# Replacing interface residues in a minibinder against a bacterial UPF0225 protein

A methionine on one of the target's strands sat at one end of this binding site, surrounded by binder side chains. Elsewhere the site offered an aromatic patch and several acidic residues. The target was the bacterial UPF0225 protein HHL28_13285, and the binder was a helical minibinder of 66 residues. All complexes were modeled, so every binding outcome is a prediction rather than a measurement.

Target sequence: MDTCPCGSGRAYAQCCEPYLAGAAVPPTPEALMRSRYSAFAVNNIDYLEQTLLPETRADFNKAEVDQWSKEATWTGLDVRATEGGGEDDTEGWVEFVAKFRMQGKDLVHHETSRFQKAEGRWWYVDGIMGQRPRRVEKVGRNDPCPCGSGKKYKKCHGA

Starting binder: DIAKILKITEYQLRNILYNFMPKRYEKGYEDFTEKDIEILKLLKRYRRQGILYIFAKEEVEKIEKQ

Predicted structure:
């Protein structure tokens, strides 16, 4: 594999392969997110399970993930923003758009994923559709709704 | 009420409904059917697993067609 499936533009061997092989630990939430995207592309289901926050792994279903890996192919990944996730942080967020092809259709998923650092490594925790909500200290009626809908607050959750 | 039963925040519920169940979202938060609850439970599980969440819209569509 010449270029990395994660869409970084780097060679696989110098991008995600060391993480999937266990030779290195992803140093940031973005690196972790990209490595999980690559793991799905190469059908490394164990890596997907092992990078979940430990308390959520009990619900992980390898057969479900395997089924989607046979039905879907990544067509693009655009990381739009990151928040937190620095060397001194214990939480981080990555906003991304994943594009994929399934049954002849091109499809899009927009998510902000949350990550936590524990025991010296980052873990995937959960996600929300769209952008992460701003802090609640000030949301005007004409501001985007914090639910990630893109609607104004007054026409969504401020009504 | 439904958010408490499912043990998710009101924000999480609204985000799920708006993005995955827009007709349900437009109707308000009363009279959830058994199928609605099944979908909400699945989406609660999926959003904590990353990869499955990416395909959640397609899975909800399959459930709604059954």
């Amino acid at each position: 594999m010449d270029t990395c499936p994660c869409g970084s533009g780097r060679a696989y061997a110098q991008c995600c392969e060391p993480y999937l092989a266990g030779a290195a630990v992803p140093p940031t939430p973005e690196a972790l997110m990209r490595s999980r995207y690559s793991a799905f592309a190469v059908n490394n289901i164990d890596y997907l399970e092992q990078t979940l926050l430990p308390e959520t792994r009990a619900d992980f279903n390898k057969a479900e993930v395997d089924q989607w890996s046979k039905e879907a192919t990544w067509t693009g990944l655009d990381v739009r923003a990151t928040e937190g996730g620095g060397e001194d942080d214990t939480e981080g967020w990555v906003e991304f758009v994943a594009k994929f092809r399934m049954q002849g259709k091109d499809l899009v998923h927009h998510e902000t994923s949350r990550f936590q650092k524990a025991e010296g490594r980052w873990w995937y925790v959960d996600g929300i559709m769209g952008q992460r909500p701003r802090r609640v200290e000030k949301v005007g009626r004409n501001d985007p709704c914090p639910c990630g809908s893109g609607k104004k607050y007054k026409k969504c959750h401020g009504a | 009420d439904i958010a408490k039963i499912l043990k998710i925040t009101e924000y999480q519920l609204r985000n799920i409904l708006y993005n995955f169940m827009p007709k349900r979202y437009e109707k308000g938060y009363e009279d959830f059917t058994e199928k609605d609850i099944e979908i909400l439970k699945l989406l609660k599980r999926y959003r904590r697993q990353g990869i499955l969440y990416i395909f959640a819209k397609e899975e909800v569509e399959k459930i709604e067609k059954q």

Each mutant was built from and compared with the reference, meaning the best design up to that point. Replacements were always in the binder.

## 1. Gly50 to Ala

Gly50, in a binder loop, only grazed the target's Arg36, Glu111 and Tyr124. With alanine there, predicted affinity was much lower. The new methyl group met Tyr124, while the binder's Glu58 and Lys62 lost contacts. The loop may have needed glycine's small size or backbone freedom.

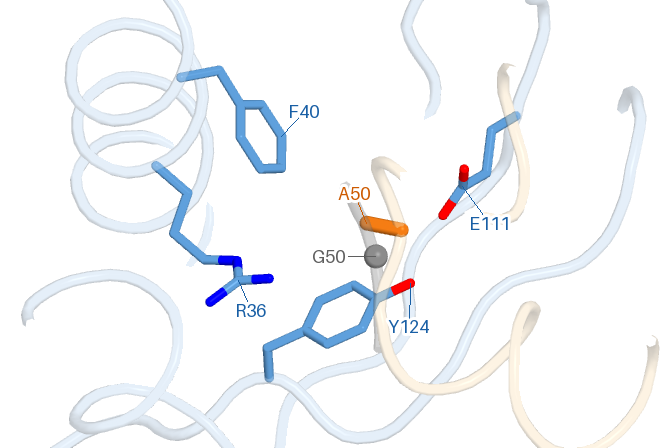
Gly50 to Ala near target Arg36, Glu111 and Tyr124, with the old residue gray, the new one orange and target residues blue. Here and below, any dashes link polar atoms that lie close in one sampled model; some don't hold up in repeat predictions, and the text doesn't count them.

## 2. Asn15 to Leu

Asn15, on binder helix 2, lay against the target's Met129 and hydrogen-bonded to its backbone. The mutant ranked far worse and could not be placed reliably. Leucine cannot make that side-chain hydrogen bond, a plausible cause.

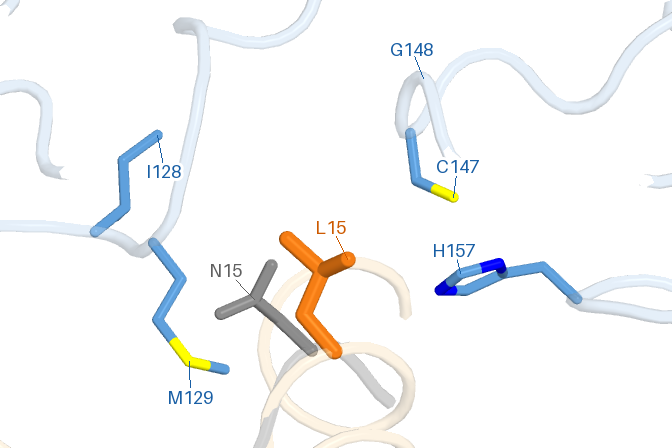
Asn15 to Leu beside target Ile128, Met129 and Cys147.

## 3. Asn19 to Arg and Lys57 to Met

Asn19, on helix 2, rested on the target's Met129, which Lys57 on helix 5 only brushed. Together, the replacements were expected to reduce affinity sharply. No dependable pose emerged, and neither change could be blamed individually.

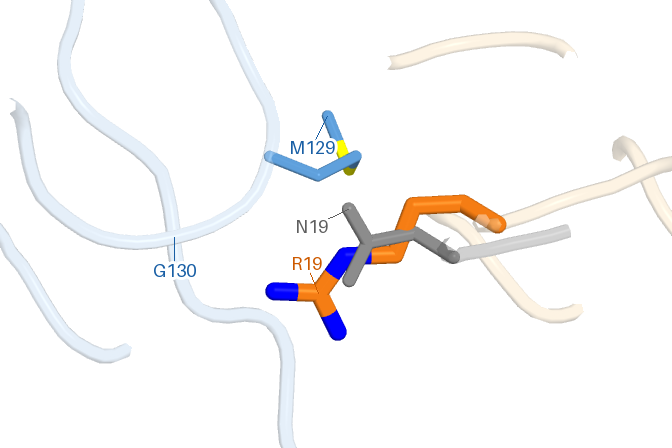
Asn19 to Arg near target Met129 and Gly130.

## 4. Asn15 to Leu and Arg47 to Lys

Asn15 bonded to the backbone of target Met129. Arg47, on helix 4, formed a salt bridge with target Asp126 and used its own backbone to bond to Tyr124 and Gly127. This mutant ranked far worse, with an uncertain pose. Leu15 had done the same alone, so little could be concluded about lysine.

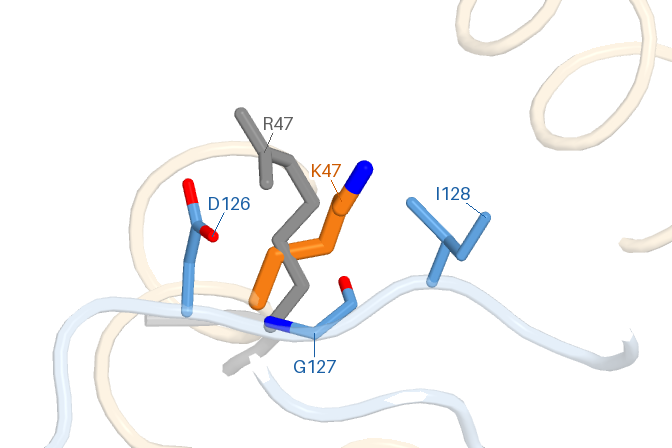
Arg47 to Lys beside target Asp126, Gly127 and Ile128.

## 5. Arg47 to Lys

Here the only change was to Arg47, the salt-bridge partner of target Asp126. Predicted affinity was higher, and this mutant became the reference.

Lys47 kept both backbone hydrogen bonds and settled against target Gly127, giving up the salt bridge. The pose shifted: binder Gln12 now bonded to Asp126, and Asn15 reached target Ile128. Binder Arg45 traded its salt bridge with Glu64 for a bond to the backbone of Asp59, while Gln49 lost hydrogen bonds. The slimmer lysine may have allowed a better overall fit.

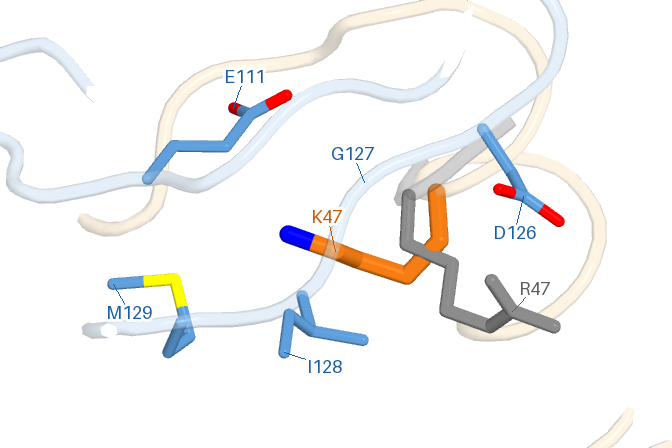
Arg47 to Lys among target Glu111, Asp126 and Gly127.

## 6. Asn15 to Val and Lys47 to Phe

Asn15 touched target Ile128 and Met129 and bonded to the latter's backbone, while Lys47 lay against Gly127. The pair ranked worse. Val15 retained only the nonpolar contact with Met129, and Phe47 only the backbone bonds. Binder Tyr53 gained hydrogen bonds, but Gln12 lost its bond to target Asp126. Either replacement could have been responsible.

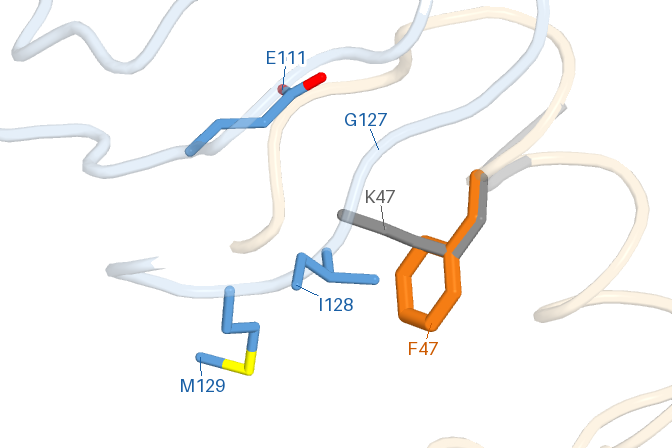
Lys47 to Phe near target Glu111, Gly127 and Ile128.

## 7. Arg45 to Tyr and Tyr46 to Asn

On helix 4, Arg45 held target Asp59 through a salt bridge and a hydrogen bond to its backbone. Tyr46 bonded to target Glu64 and leaned on Trp68. Predicted affinity dropped steeply, and the model found no convincing arrangement. Removing the positive charge and shortening its neighbor probably left this acidic region poorly matched.

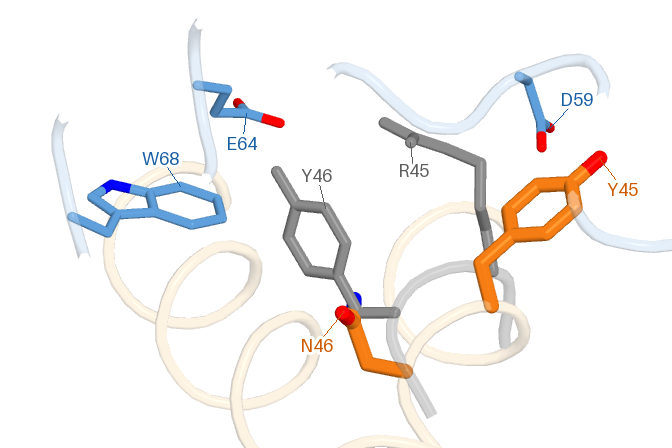
Arg45 to Tyr and Tyr46 to Asn, laid onto the reference pose, with target Asp59, Glu64 and Trp68.

## 8. Tyr18 to Ala

Tyr18, on helix 2, had touched target Ser149 and Lys151 in the starting design but had no stable partner in the reference. The mutant ranked about the same and was not kept. Alanine made no steady contact either, suggesting that the ring contributed little in this pose.

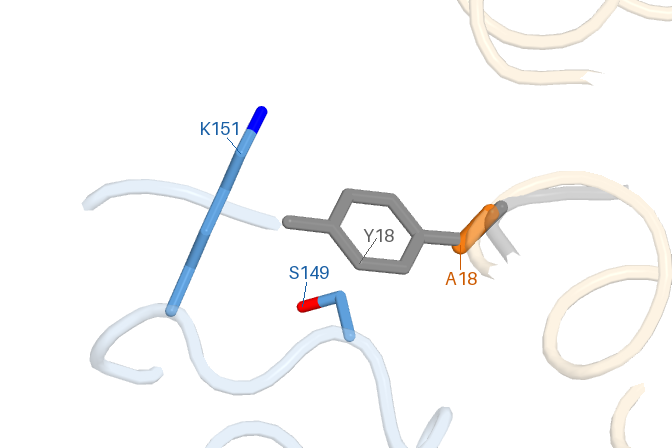
Tyr18 to Ala near target Ser149 and Lys151.

## 9. Tyr46 to Phe

Tyr46 offered its hydroxyl to target Glu64 and its ring to Trp68. Phenylalanine was expected to reduce affinity greatly. The ring still met Trp68, but the hydrogen bond was gone. Since only the hydroxyl differed, this was good evidence that the bond to Glu64 mattered.

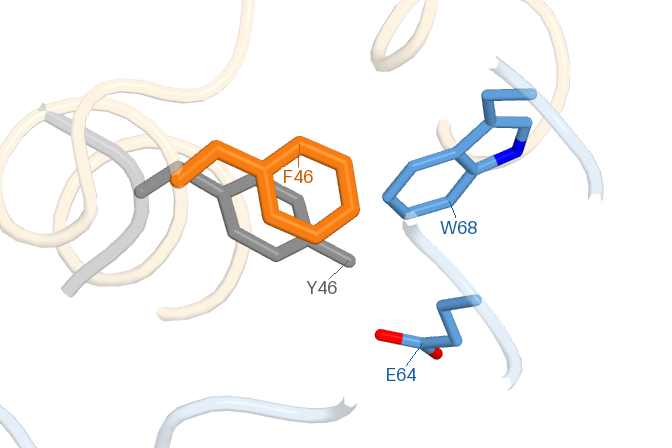
Tyr46 to Phe beside target Glu64 and Trp68.

## 10. Phe55 to Tyr and Glu58 to Asp

On helix 5, Phe55 contacted target Trp68 and Met102, and Glu58 sat near the like-charged Glu71. The double mutant ranked far worse. Tyr55 kept Trp68 but lost Met102, Asp58 had no steady partner, and binder Glu59 left Trp68. A hydroxyl may have been unwelcome in this nonpolar patch, though it was not tested alone.

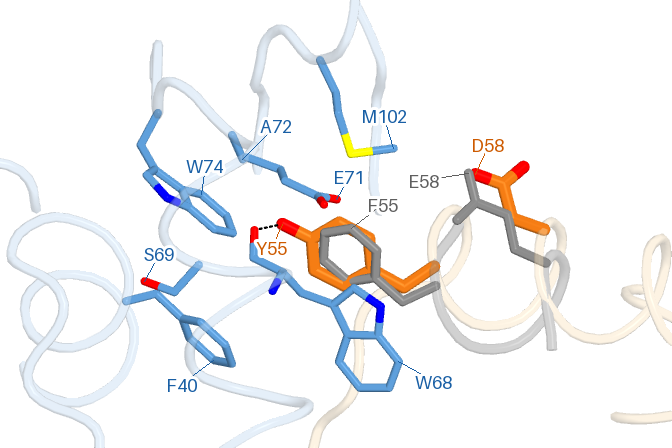
Phe55 to Tyr and Glu58 to Asp near target Trp68, Glu71, Trp74 and Met102.

## 11. Tyr11 to Leu and Leu52 to Glu

Tyr11, on helix 2, covered target Ile128 and Pro133. The binder's loop residue Leu52 nestled against target Trp74, Phe100 and His109. Predicted affinity fell a long way, leaving no trustworthy pose. Putting a carboxylate among those rings was probably costly, but losing the tyrosine may also have hurt.

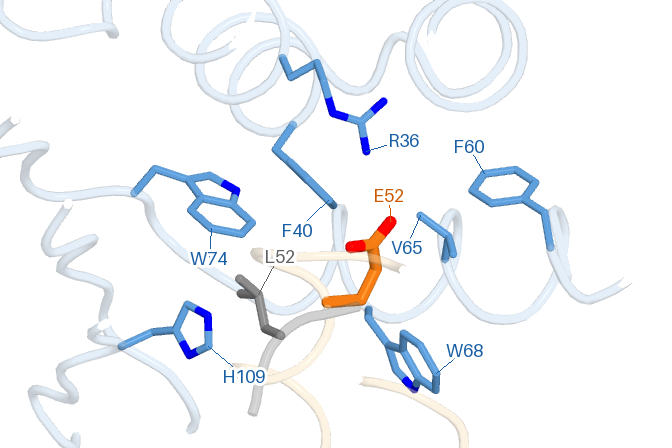
Leu52 to Glu with target Phe40, Trp68, Trp74 and His109.

## 12. Ile54 to Leu

Ile54, near the start of helix 5, contacted target Phe100. Its isomer ranked far worse. Leu54 actually reached more of the target, touching Trp74, Phe100 and His109, but binder Leu52 lost Phe100. The new side chain may have competed with Leu52 for the same space, so extra contacts did not mean a better fit.

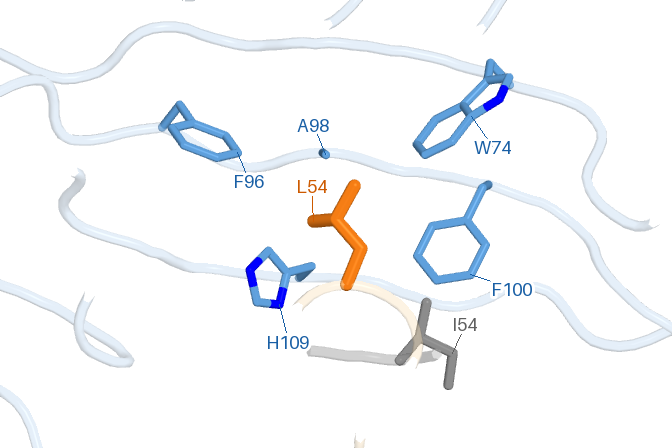
Ile54 to Leu, with the old binder laid onto the new pose, near target Trp74, Phe100 and His109.

## 13. Arg14 to Gln

Arg14, on helix 2, had no lasting contact with the target. With glutamine, predicted affinity was much lower. Gln14 touched target Pro146 and binder Asn19 bonded to the backbone of Cys147, while Lys47 lost its snug contact with Gly127. These changes did not clearly explain so large a drop.

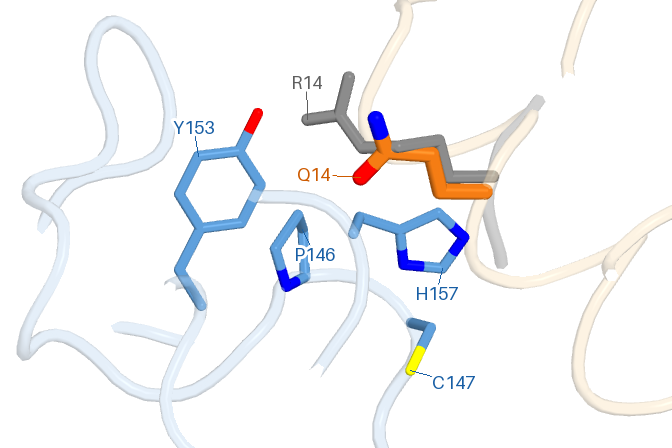
Arg14 to Gln near target Pro146, Cys147 and His157.

## 14. Ile54 to Val

This replacement trimmed one carbon from Ile54, which rested on target Phe100. Predicted affinity was essentially unchanged, and the reference stayed. Val54 touched Phe100, Met102 and Leu107, away from the Trp74 side that leucine had approached. A compact side chain apparently sufficed.

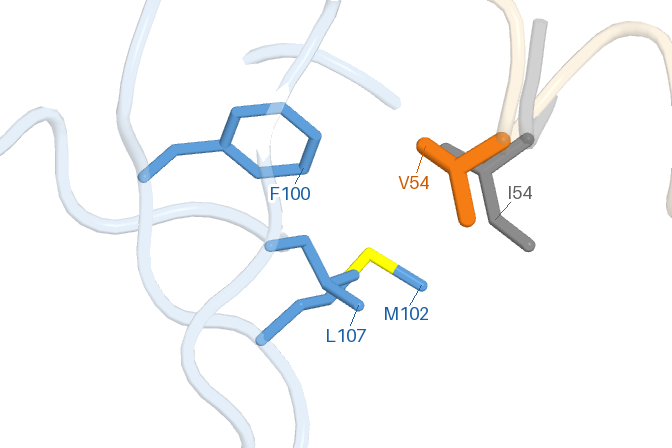
Ile54 to Val against target Phe100, Met102 and Leu107.

## 15. Gln12 to Leu

Gln12, on helix 2, hydrogen-bonded to target Asp126. Leucine was expected to reduce affinity substantially. It found no steady partner, and binder Lys47 no longer lay against Gly127. The glutamine's bond probably helped hold the shifted pose.

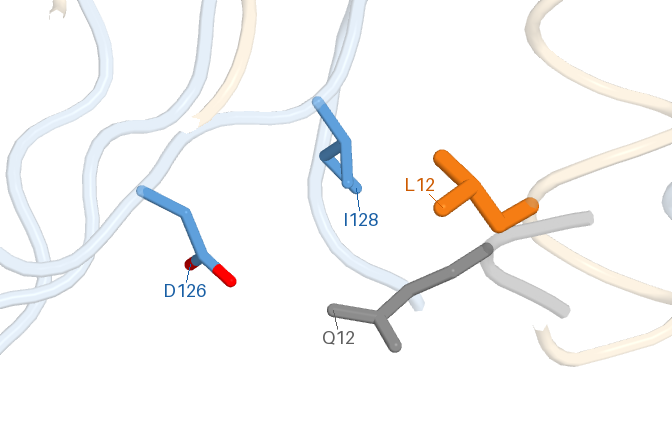
Gln12 to Leu near target Asp126 and Ile128.

## 16. Asn19 to Asp

Asn19 lay against target Met129, and aspartate offered nearly the same shape with a negative charge. This mutant ranked far worse, and its placement was unreliable. A charge beside the nonpolar methionine was probably unfavorable, which would also fit the earlier mutant containing Arg19.

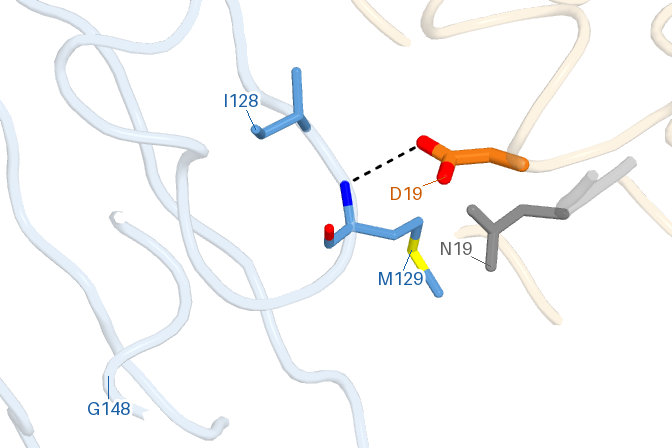
Asn19 to Asp near target Ile128, Met129 and Gly148.

## 17. Asn19 to Trp and Ile54 to Pro

Asn19 touched target Met129, and Ile54 touched Phe100. The combination was expected to enhance affinity and became the reference.

Trp19 stayed on Met129, while Pro54 met Phe100 and Leu107. Binder Lys47 gained a salt bridge with target Glu111, Tyr53 reached His109, and Phe55 reached Trp74. Aromatic rings pair well with methionine, and proline is compact and often tolerated in a helix's first turn. Either or both could have supplied the gain.

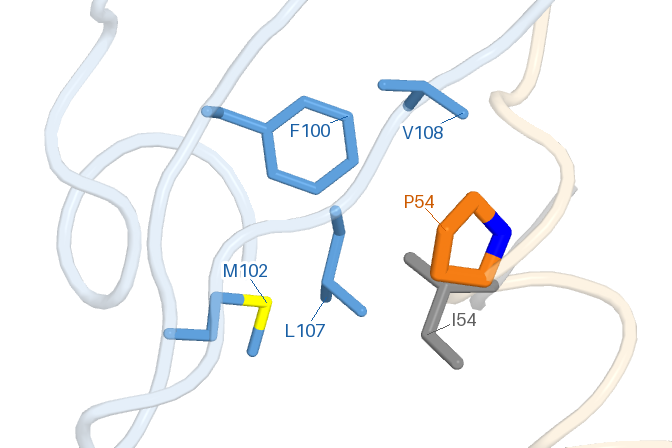
Ile54 to Pro beside target Phe100, Met102 and Leu107.

## What the predictions favored

The best design carried three replacements: Asn19 to Trp, Arg47 to Lys and Ile54 to Pro. It ranked far better than the start, and its interface was modeled with confidence.

Final binder: DIAKILKITEYQLRNILYWFMPKRYEKGYEDFTEKDIEILKLLKRYKRQGILYPFAKEEVEKIEKQ

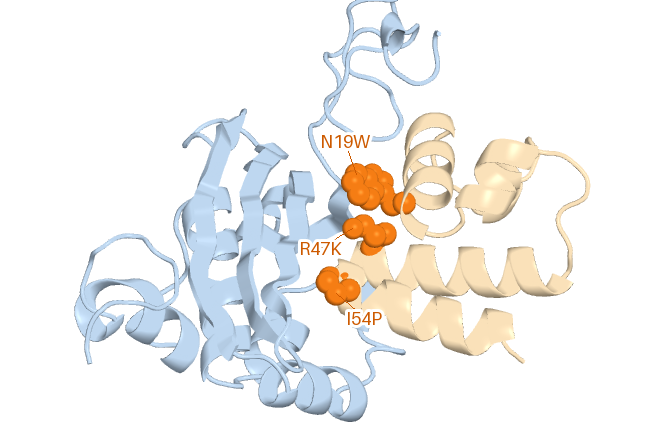
The final complex, with the target pale blue, the binder pale orange and side chains differing from the start as orange spheres.

Along the target's strand from Asp126 to Met129, the predictions favored polar partners on the binder: Gln12 for Asp126 and Asn15 for the Met129 backbone. Position 19 did best uncharged, with tryptophan in the top design. Lysine was preferred at 47, where its backbone bonded to target Tyr124 and Gly127 and its charge ultimately met Glu111.

At the target's acidic helix region, the Tyr46 hydroxyl was favored opposite Glu64, with Arg45 nearby facing Asp59. The patch around target Trp68, Trp74 and Phe100 suited nonpolar side chains: Leu52, Phe55 and a compact residue at 54. Support for Arg45, Leu52, Phe55 and Tyr11 came only from double mutants.

The predictions argued against enlarging Gly50, using leucine at 54, placing a negative charge at 19, or swapping hydrogen-bonding side chains for nonpolar ones. They also favored keeping Arg14, despite its lack of steady contacts, whereas Tyr18 appeared dispensable in the pose where it was tested.